# Mutations in a minibinder against Porphyromonas thiamine phosphate synthase

Target, thiamine phosphate synthase from Porphyromonas: MKVIVLTPPTPFPSEREMIKEIIEEGIYRLHLRRPDWSEGETRAFLESFSADQLSRIVLHDHHQLSEEYPIGGVHFNRRHPFVRHYHLPCSISCHTLEEVQIYKPQVNYLFLSPIFDSISKEGYGSAFSLDELREAGDLIDQHVFALGGVSLDKLPLLRELSFGGVALLGDFWQHAATSHYIRNYL

Starting minibinder: VSRGAAAAAADDLDFDGLDDDEQREYLRFMRQIARQQEQQLQQRFASGGGSAEERRLFMRQQAAEFMRQGMEWYRRRRRERRRRRRRRR

Predicted structure:
């Protein structure tokens, strides 16, 4: 399965060193999600990486920086609604199977979330039942990445459901002190 | 389905499950942790003390602690929401 890692909510001292390490270990993409960063802060981050490393980094914000840096793609979501790009890889966040059906033919890959840990405000439970995911059939394929509550013990189920990969945040970063933790997903 | 449309109005990292004020509080808390960790790193290694391996291990422990504290804050927020809902009954 392919592995995506998202940046935590705010930067911290060891972040860049760890990102370089997991790119070298073979993750598919690093998704830079920093909705409160300025263009200047985002540019400063990108300046820390080689061109080869940049080809693995996907911008959630400040998509215009793709014209200055050889990044791996841009990501669309509620903050940055979909705009077709013909020469740049793109991805999008989906929260329903209907959105997957609409966007899958228009992007290189997409997230379906939240798969396991759907903690919403009042009145909401898990976003997807296991039966719904099984009944999705071929809609879930190599272009669809599972996001939300993903951990190592979920991999057999995600493979059964035909997900192409996983997008990690909490599970990866909480295990940052474990040497080569990401290899358990690769 | 209509429930999916309501979930689609949220931010794409829905593990936060937080309104705008809660998200700002979360970010403020996490930034304070990051600042404390930078100070700890500088204090521990300011004069070139320790090996490169010791520094790398320390920074990885900081990264794990950073994320653990964020998740603990989030779990406390969930418990507070459940208590409010029970009091309304």

All structures and binding effects described here were computed, and none was measured.

## 1. L27F

Leu27, in the binder's first helix, packed against target Pro9 and Thr10. When introduced into this binder, L27F greatly improved predicted binding, and the variant became the running best.

Phe27 kept Pro9 and reached target Pro35 and Asp36, suggesting that the broader ring suited this proline-rich surface. The binder also shifted: its Asp11 lost a salt bridge to target Arg33, and its Asp12 exchanged a hydrogen bond with target Ser93 for one with the Gly170 backbone. This rearrangement may have contributed.

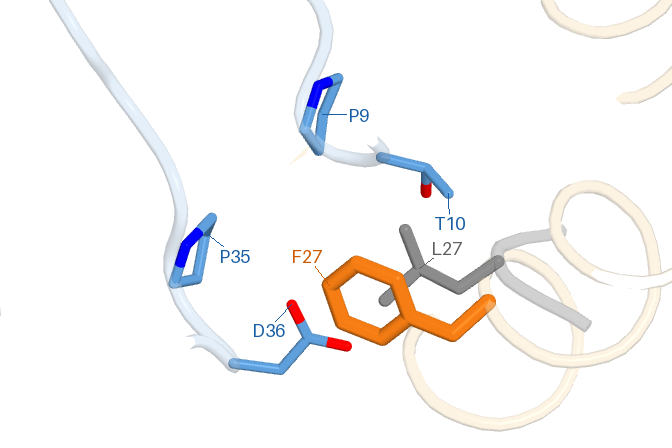
L27F near target Pro9, Thr10, Pro35 and Asp36, with the old side chain gray, the new one orange and target residues blue. Dashes in these pictures mark polar contacts in a single prediction; the text follows the consensus of the predictions, so the two can differ.

## 2. A8D

Ala8, in the binder's N-terminal loop, had no stable target contact in the running best. The A8D variant gave a large loss of predicted affinity and was discarded.

Asp8 found no stable partner either, so the contacts did not explain the loss.

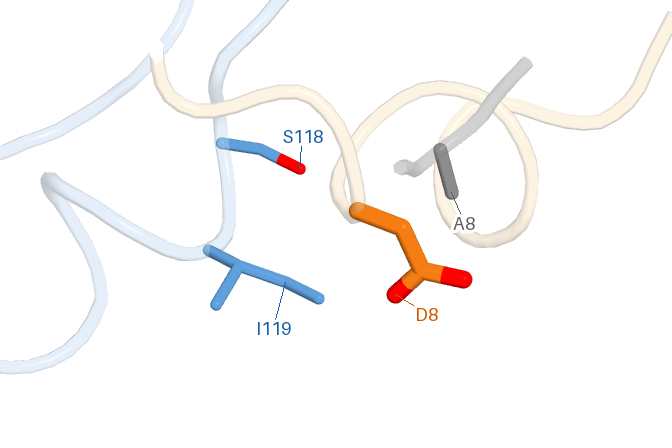
A8D with target Ser118 and Ile119.

## 3. R82L

Arg82, late in the binder's second helix, grazed target Ile119 and Gly123. R82L left predicted binding essentially where it was and was not retained.

Leu82 packed against target Tyr124. Leucine can pair well with an aromatic ring, but this peripheral contact apparently offered no net advantage.

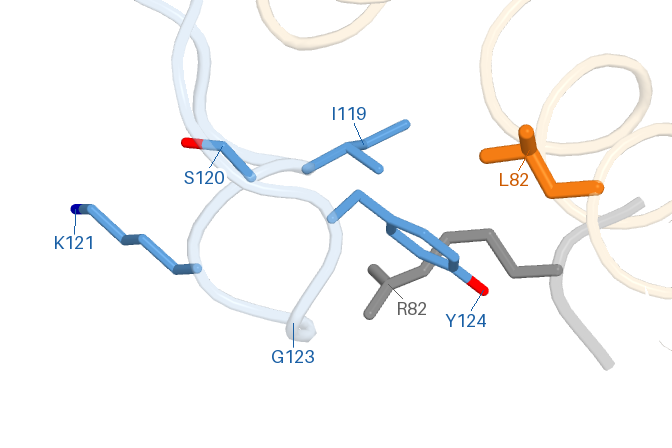
R82L with target Ile119, Ser120, Lys121, Gly123 and Tyr124.

## 4. D12L and Q37Y

Binder loop residue Asp12 lay against target Gly148 and Gly149 and hydrogen-bonded to the backbones of Gly149 and Gly170. Gln37, in the first helix, brushed target Pro13. In the presence of D12L and Q37Y, predicted binding appeared greatly diminished, and both were dropped.

Tyr37 packed on Pro13, but Leu12 only grazed target Leu169. The binder moved, separating its Leu13 from target Pro9 and its Phe15 from target Pro35. Leucine's side chain cannot accept hydrogen bonds, which may have loosened the loop, although neither mutation was tested alone.

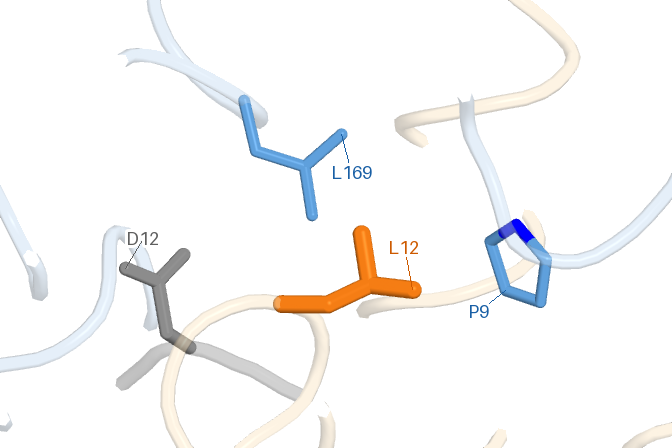
D12L with target Pro9 and Leu169, the old binder superimposed on the new pose.

## 5. D12W and R60K

D12W replaced the same loop aspartate. R60K replaced a second-helix arginine that packed on target Met18, formed a salt bridge with Glu21 and hydrogen-bonded to the Ala176 backbone. The pair tended to worsen predicted binding severely and was rejected.

Trp12 made only a backbone hydrogen bond with target Arg33. Lys60 kept the salt bridge and packed on target Ala176 and Ala177, but lost the backbone bond, perhaps because lysine lacks arginine's branched hydrogen-bonding group. The binder also shifted, and either mutation could have been responsible.

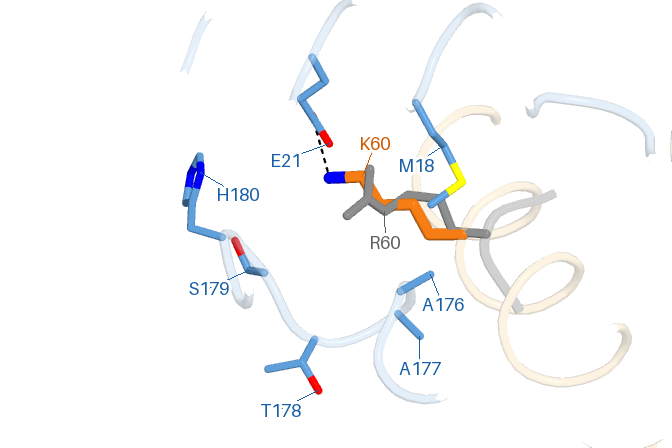
R60K with target Met18, Glu21 and Ala176 through His180.

## 6. A8I

This variant placed a branched hydrophobic residue at binder Ala8, which lacked a steady partner. On its own, A8I strongly impaired predicted binding and was not kept.

Ile8 merely brushed target Arg78, while the binder shifted and its Asp12 lost the bond to target Gly170. Since aspartate also fared poorly at position 8, the loop may have needed a small residue there to keep its shape.

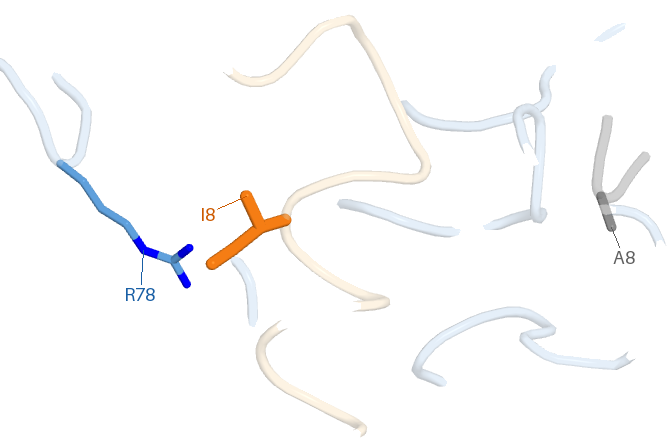
A8I with target Arg78, the old binder superimposed on the new pose.

## 7. A8I and D12E

Here A8I was combined with D12E, which lengthened the binder aspartate bonded to target Gly149 and Gly170. The variant showed a clear loss of predicted affinity, leaving the running best unchanged.

In the shifted pose, Ile8 packed on target Tyr124, and binder Arg55 gained a salt bridge with target Glu17. Glu12 kept the negative charge but lost the backbone bonds and barely reached target Leu169, suggesting that length mattered for those bonds. The loss could not be assigned to D12E, however, because A8I alone had ranked far below the running best.

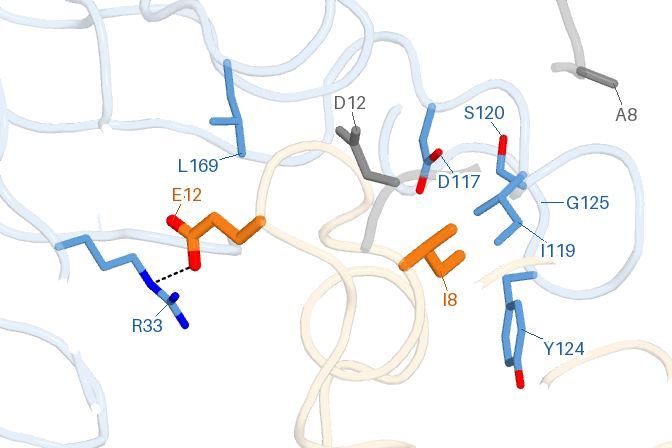
D12E and A8I with target Arg33, Asp117, Ile119, Ser120, Tyr124, Gly125 and Leu169, the old binder superimposed on the new pose.

## 8. R68L

Arg68, in the binder's second helix, made only glancing contact with target Gln174. R68L pushed predicted binding sharply downward and was discarded.

Leu68 touched Gln174 just as lightly, but the binder moved, breaking the bond from its Asp12 to target Gly170 and the salt bridge from its Asp16 to target Arg79. The local contacts did not account for these distant changes.

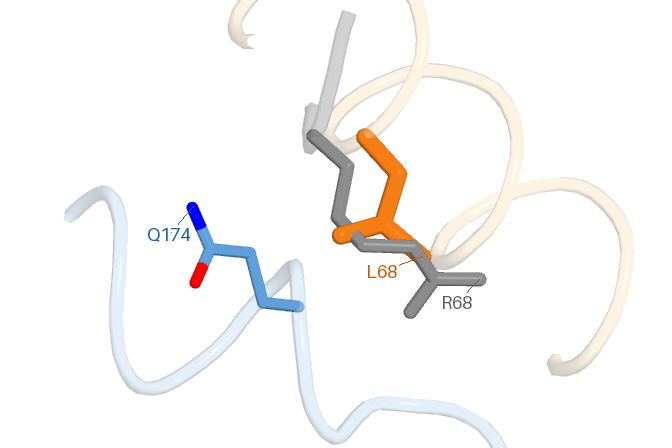
R68L with target Gln174.

## 9. R68T

The same arginine beside target Gln174 was changed to a small polar residue. With R68T, predicted binding appeared plainly diminished, and Arg68 stayed.

Thr68 also grazed Gln174. The loop regained its starting contacts with target Arg33, but binder Asp12 again lost target Gly170. Both replacements therefore disturbed the pose, suggesting an indirect role for arginine's charge or its tendency to stabilize helices.

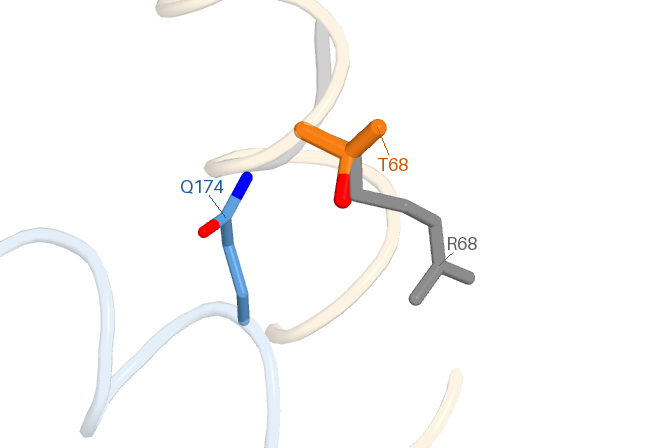
R68T with target Gln174.

## 10. M71F and R78H

In the binder's second helix, Met71 packed on target Gly170 and Gln174. Binder Arg78 formed a salt bridge with target Asp117, packed on Ile119 and hydrogen-bonded to its backbone. Together, M71F and R78H tended to weaken predicted binding considerably, and neither was carried forward.

Phe71 kept the methionine's partners, whereas His78 had no stable contact, and the pose shifted. A shorter, mostly neutral histidine probably could not replace the salt bridge, though the rigid Phe71 ring may also have contributed.

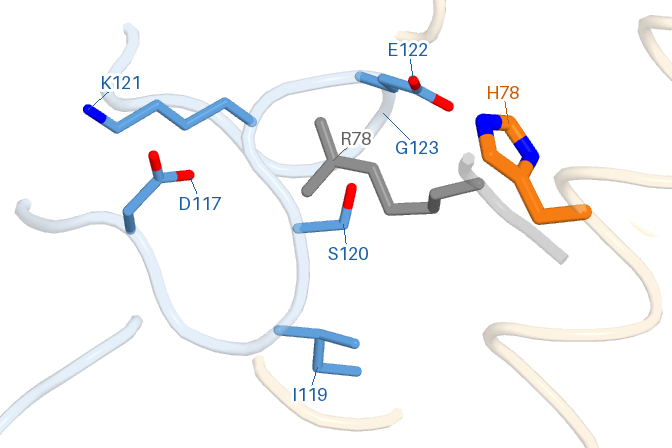
R78H with target Asp117 and Ile119 through Gly123.

## 11. R60L

This mutation altered only binder Arg60, the partner of target Met18, Glu21 and Ala176. Introducing R60L severely impaired predicted binding, and it was rejected.

No reliable pose emerged, so new contacts could not be assigned. Leucine's side chain can supply neither the salt bridge nor the backbone hydrogen bond, a plausible reason for the loss. The earlier lysine had also lacked that hydrogen bond.

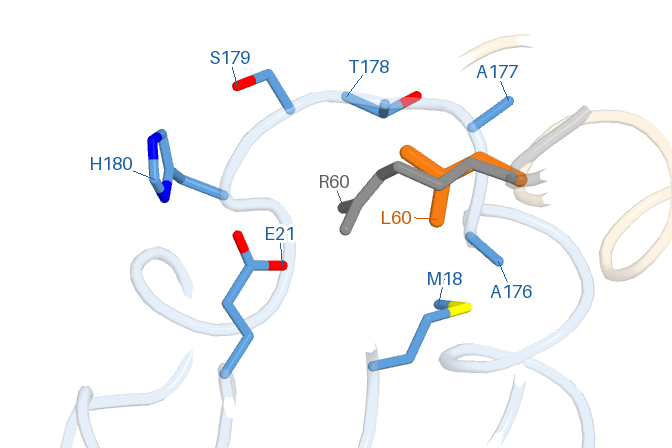
R60L with target Met18, Glu21 and Ala176 through His180.

## 12. A64R and R85K

Ala64, in the binder's second helix, packed against target Gln174, while Arg85, near the binder's C-terminus, had no steady contact. The variant with A64R and R85K gave a large loss of predicted affinity and was dropped.

Its placement on the target was too uncertain to interpret. A long arginine may have crowded the space that alanine occupied, but the two mutations were not separated.

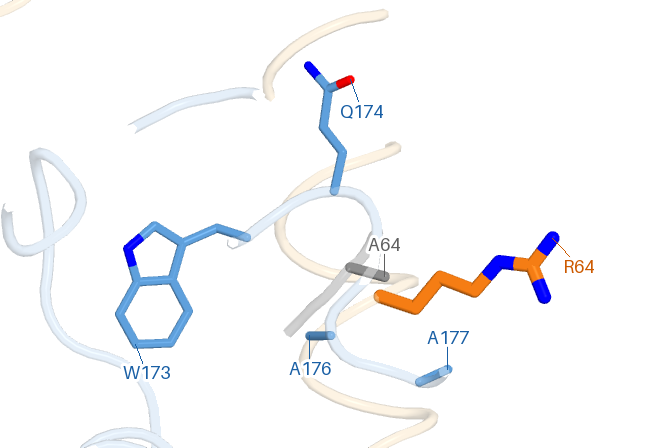
A64R with target Trp173, Gln174, Ala176 and Ala177.

## 13. D11H and A63I

Binder loop residue Asp11 hydrogen-bonded to target Ser118, including its backbone, while lying near the like-charged Asp117. Ala63, in the second helix, packed on target Phe12. D11H and A63I drove predicted binding steeply downward and were not retained.

His11 left Ser118 to pack against and hydrogen-bond with target Arg78. Ile63 added target Trp173 and Ala176, but the binder shifted and its loop lost contact with target Pro9, Pro35 and Arg79. Either the lost serine bonds or the added bulk might have outweighed the relief of charge repulsion.

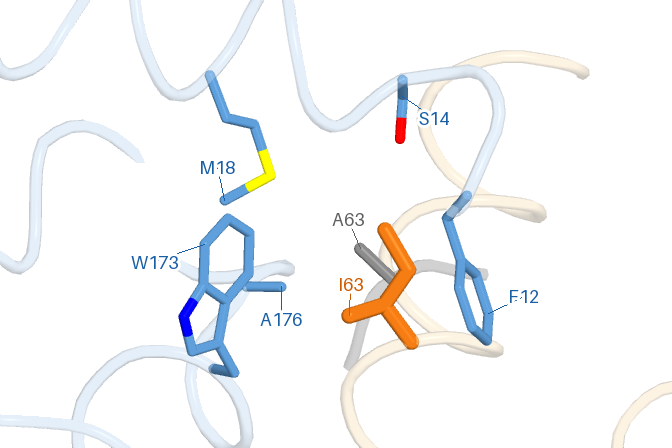
A63I with target Phe12, Ser14, Met18, Trp173 and Ala176.

## 14. A10V

Ala10, in the binder's loop, lightly touched target Phe116 and Gly149. In the presence of A10V, predicted binding appeared clearly reduced, and alanine was kept.

Val10 made no stable contact, and the pose changed. Valine's branching may have restricted the loop backbone, though the contacts gave little evidence of a cause.

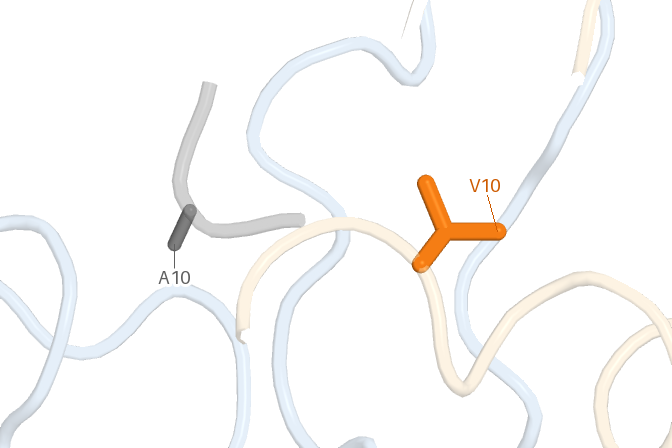
A10V, with the old binder superimposed on the new pose and no target residue close enough to draw.

## 15. M30Y

Met30, in the binder's first helix, packed against target Thr10. M30Y tended to worsen predicted binding greatly and was discarded.

Tyr30 reached target Pro9 as well, but the binder shifted, separating its Asp12 from target Gly170 and its Met67 from target Pro8. The rigid ring probably fitted less well than flexible methionine.

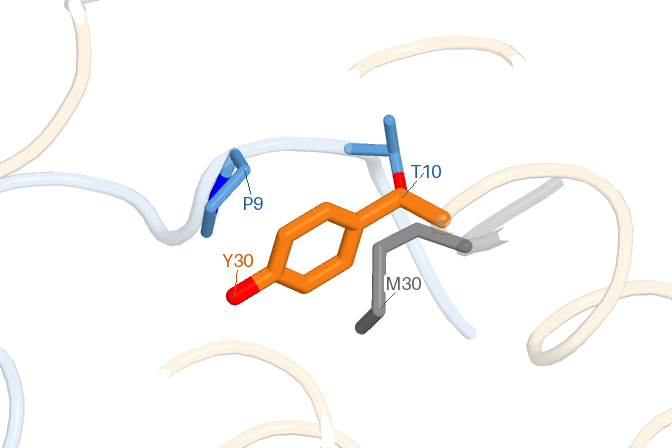
M30Y with target Pro9 and Thr10.

## 16. L41Q and M59I

Leu41, in the binder's first helix, had no stable target contact, and Met59, in the second, packed on target Pro13 and Ser14. When introduced together, L41Q and M59I clearly improved predicted binding, and the variant became the running best.

Gln41 hydrogen-bonded to Ser14, and Ile59 packed on Ser14 alone. Binder Gln37 and Glu38 now packed on Pro13, and binder Tyr26 gained target Thr10. A polar amide plausibly suited the serine better than leucine had, but neither mutation could be credited separately.

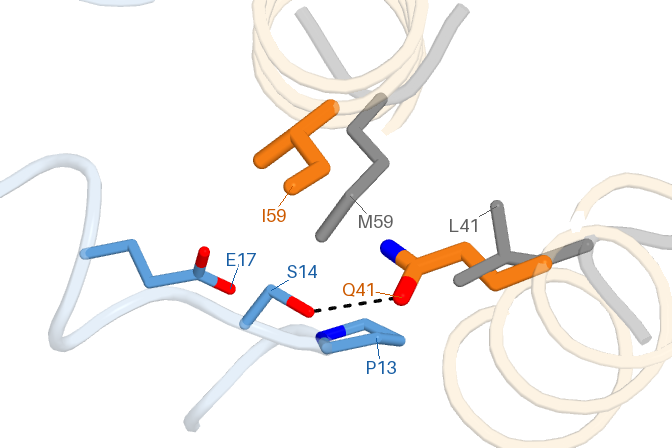
M59I and L41Q with target Pro13, Ser14 and Glu17.

## What the predictions favor

The best design carried L27F, L41Q and M59I. Its predicted binding was far better than that of the starting design, and its interface was modelled with confidence.

Final minibinder: VSRGAAAAAADDLDFDGLDDDEQREYFRFMRQIARQQEQQQQQRFASGGGSAEERRLFIRQQAAEFMRQGMEWYRRRRRERRRRRRRRR

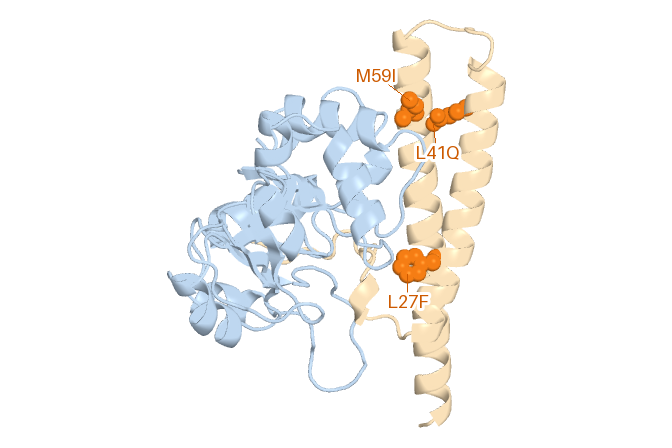
The final complex, with the target pale blue, the binder pale orange and side chains that differ from the start as orange spheres.

The predictions favored hydrophobic cover for the target's Pro8 to Phe12 stretch, supplied by binder Leu13, Phe15, Tyr26, Phe27, Met30, Phe66 and Met67. Phenylalanine was preferred at position 27, where it finally lay against target Thr10 and Asp36, but methionine outperformed tyrosine at 30. Near target Ser14, polar Gln41 and hydrophobic Ile59 were favored as a pair.

The best-supported charged anchor was binder Arg60, which in the final model linked target Glu21, Glu25 and the Ala176 backbone. Binder Arg31, Arg55 and Arg56 also met acidic target residues, and binder Asp16 paired with target Arg79, although these were not varied. Arginine was preferred at binder position 68 despite its minimal contact.

The predictions also favored keeping a short acidic residue at binder position 12 for the target Gly149 and Gly170 backbones, along with Asp11, Ala63, Ala64, Met71 and Arg78, though all were changed only in pairs. They argued against enlarging binder Ala8 or Ala10, removing the charge at 60, and adding local bulk at the cost of the loop's hold on the target.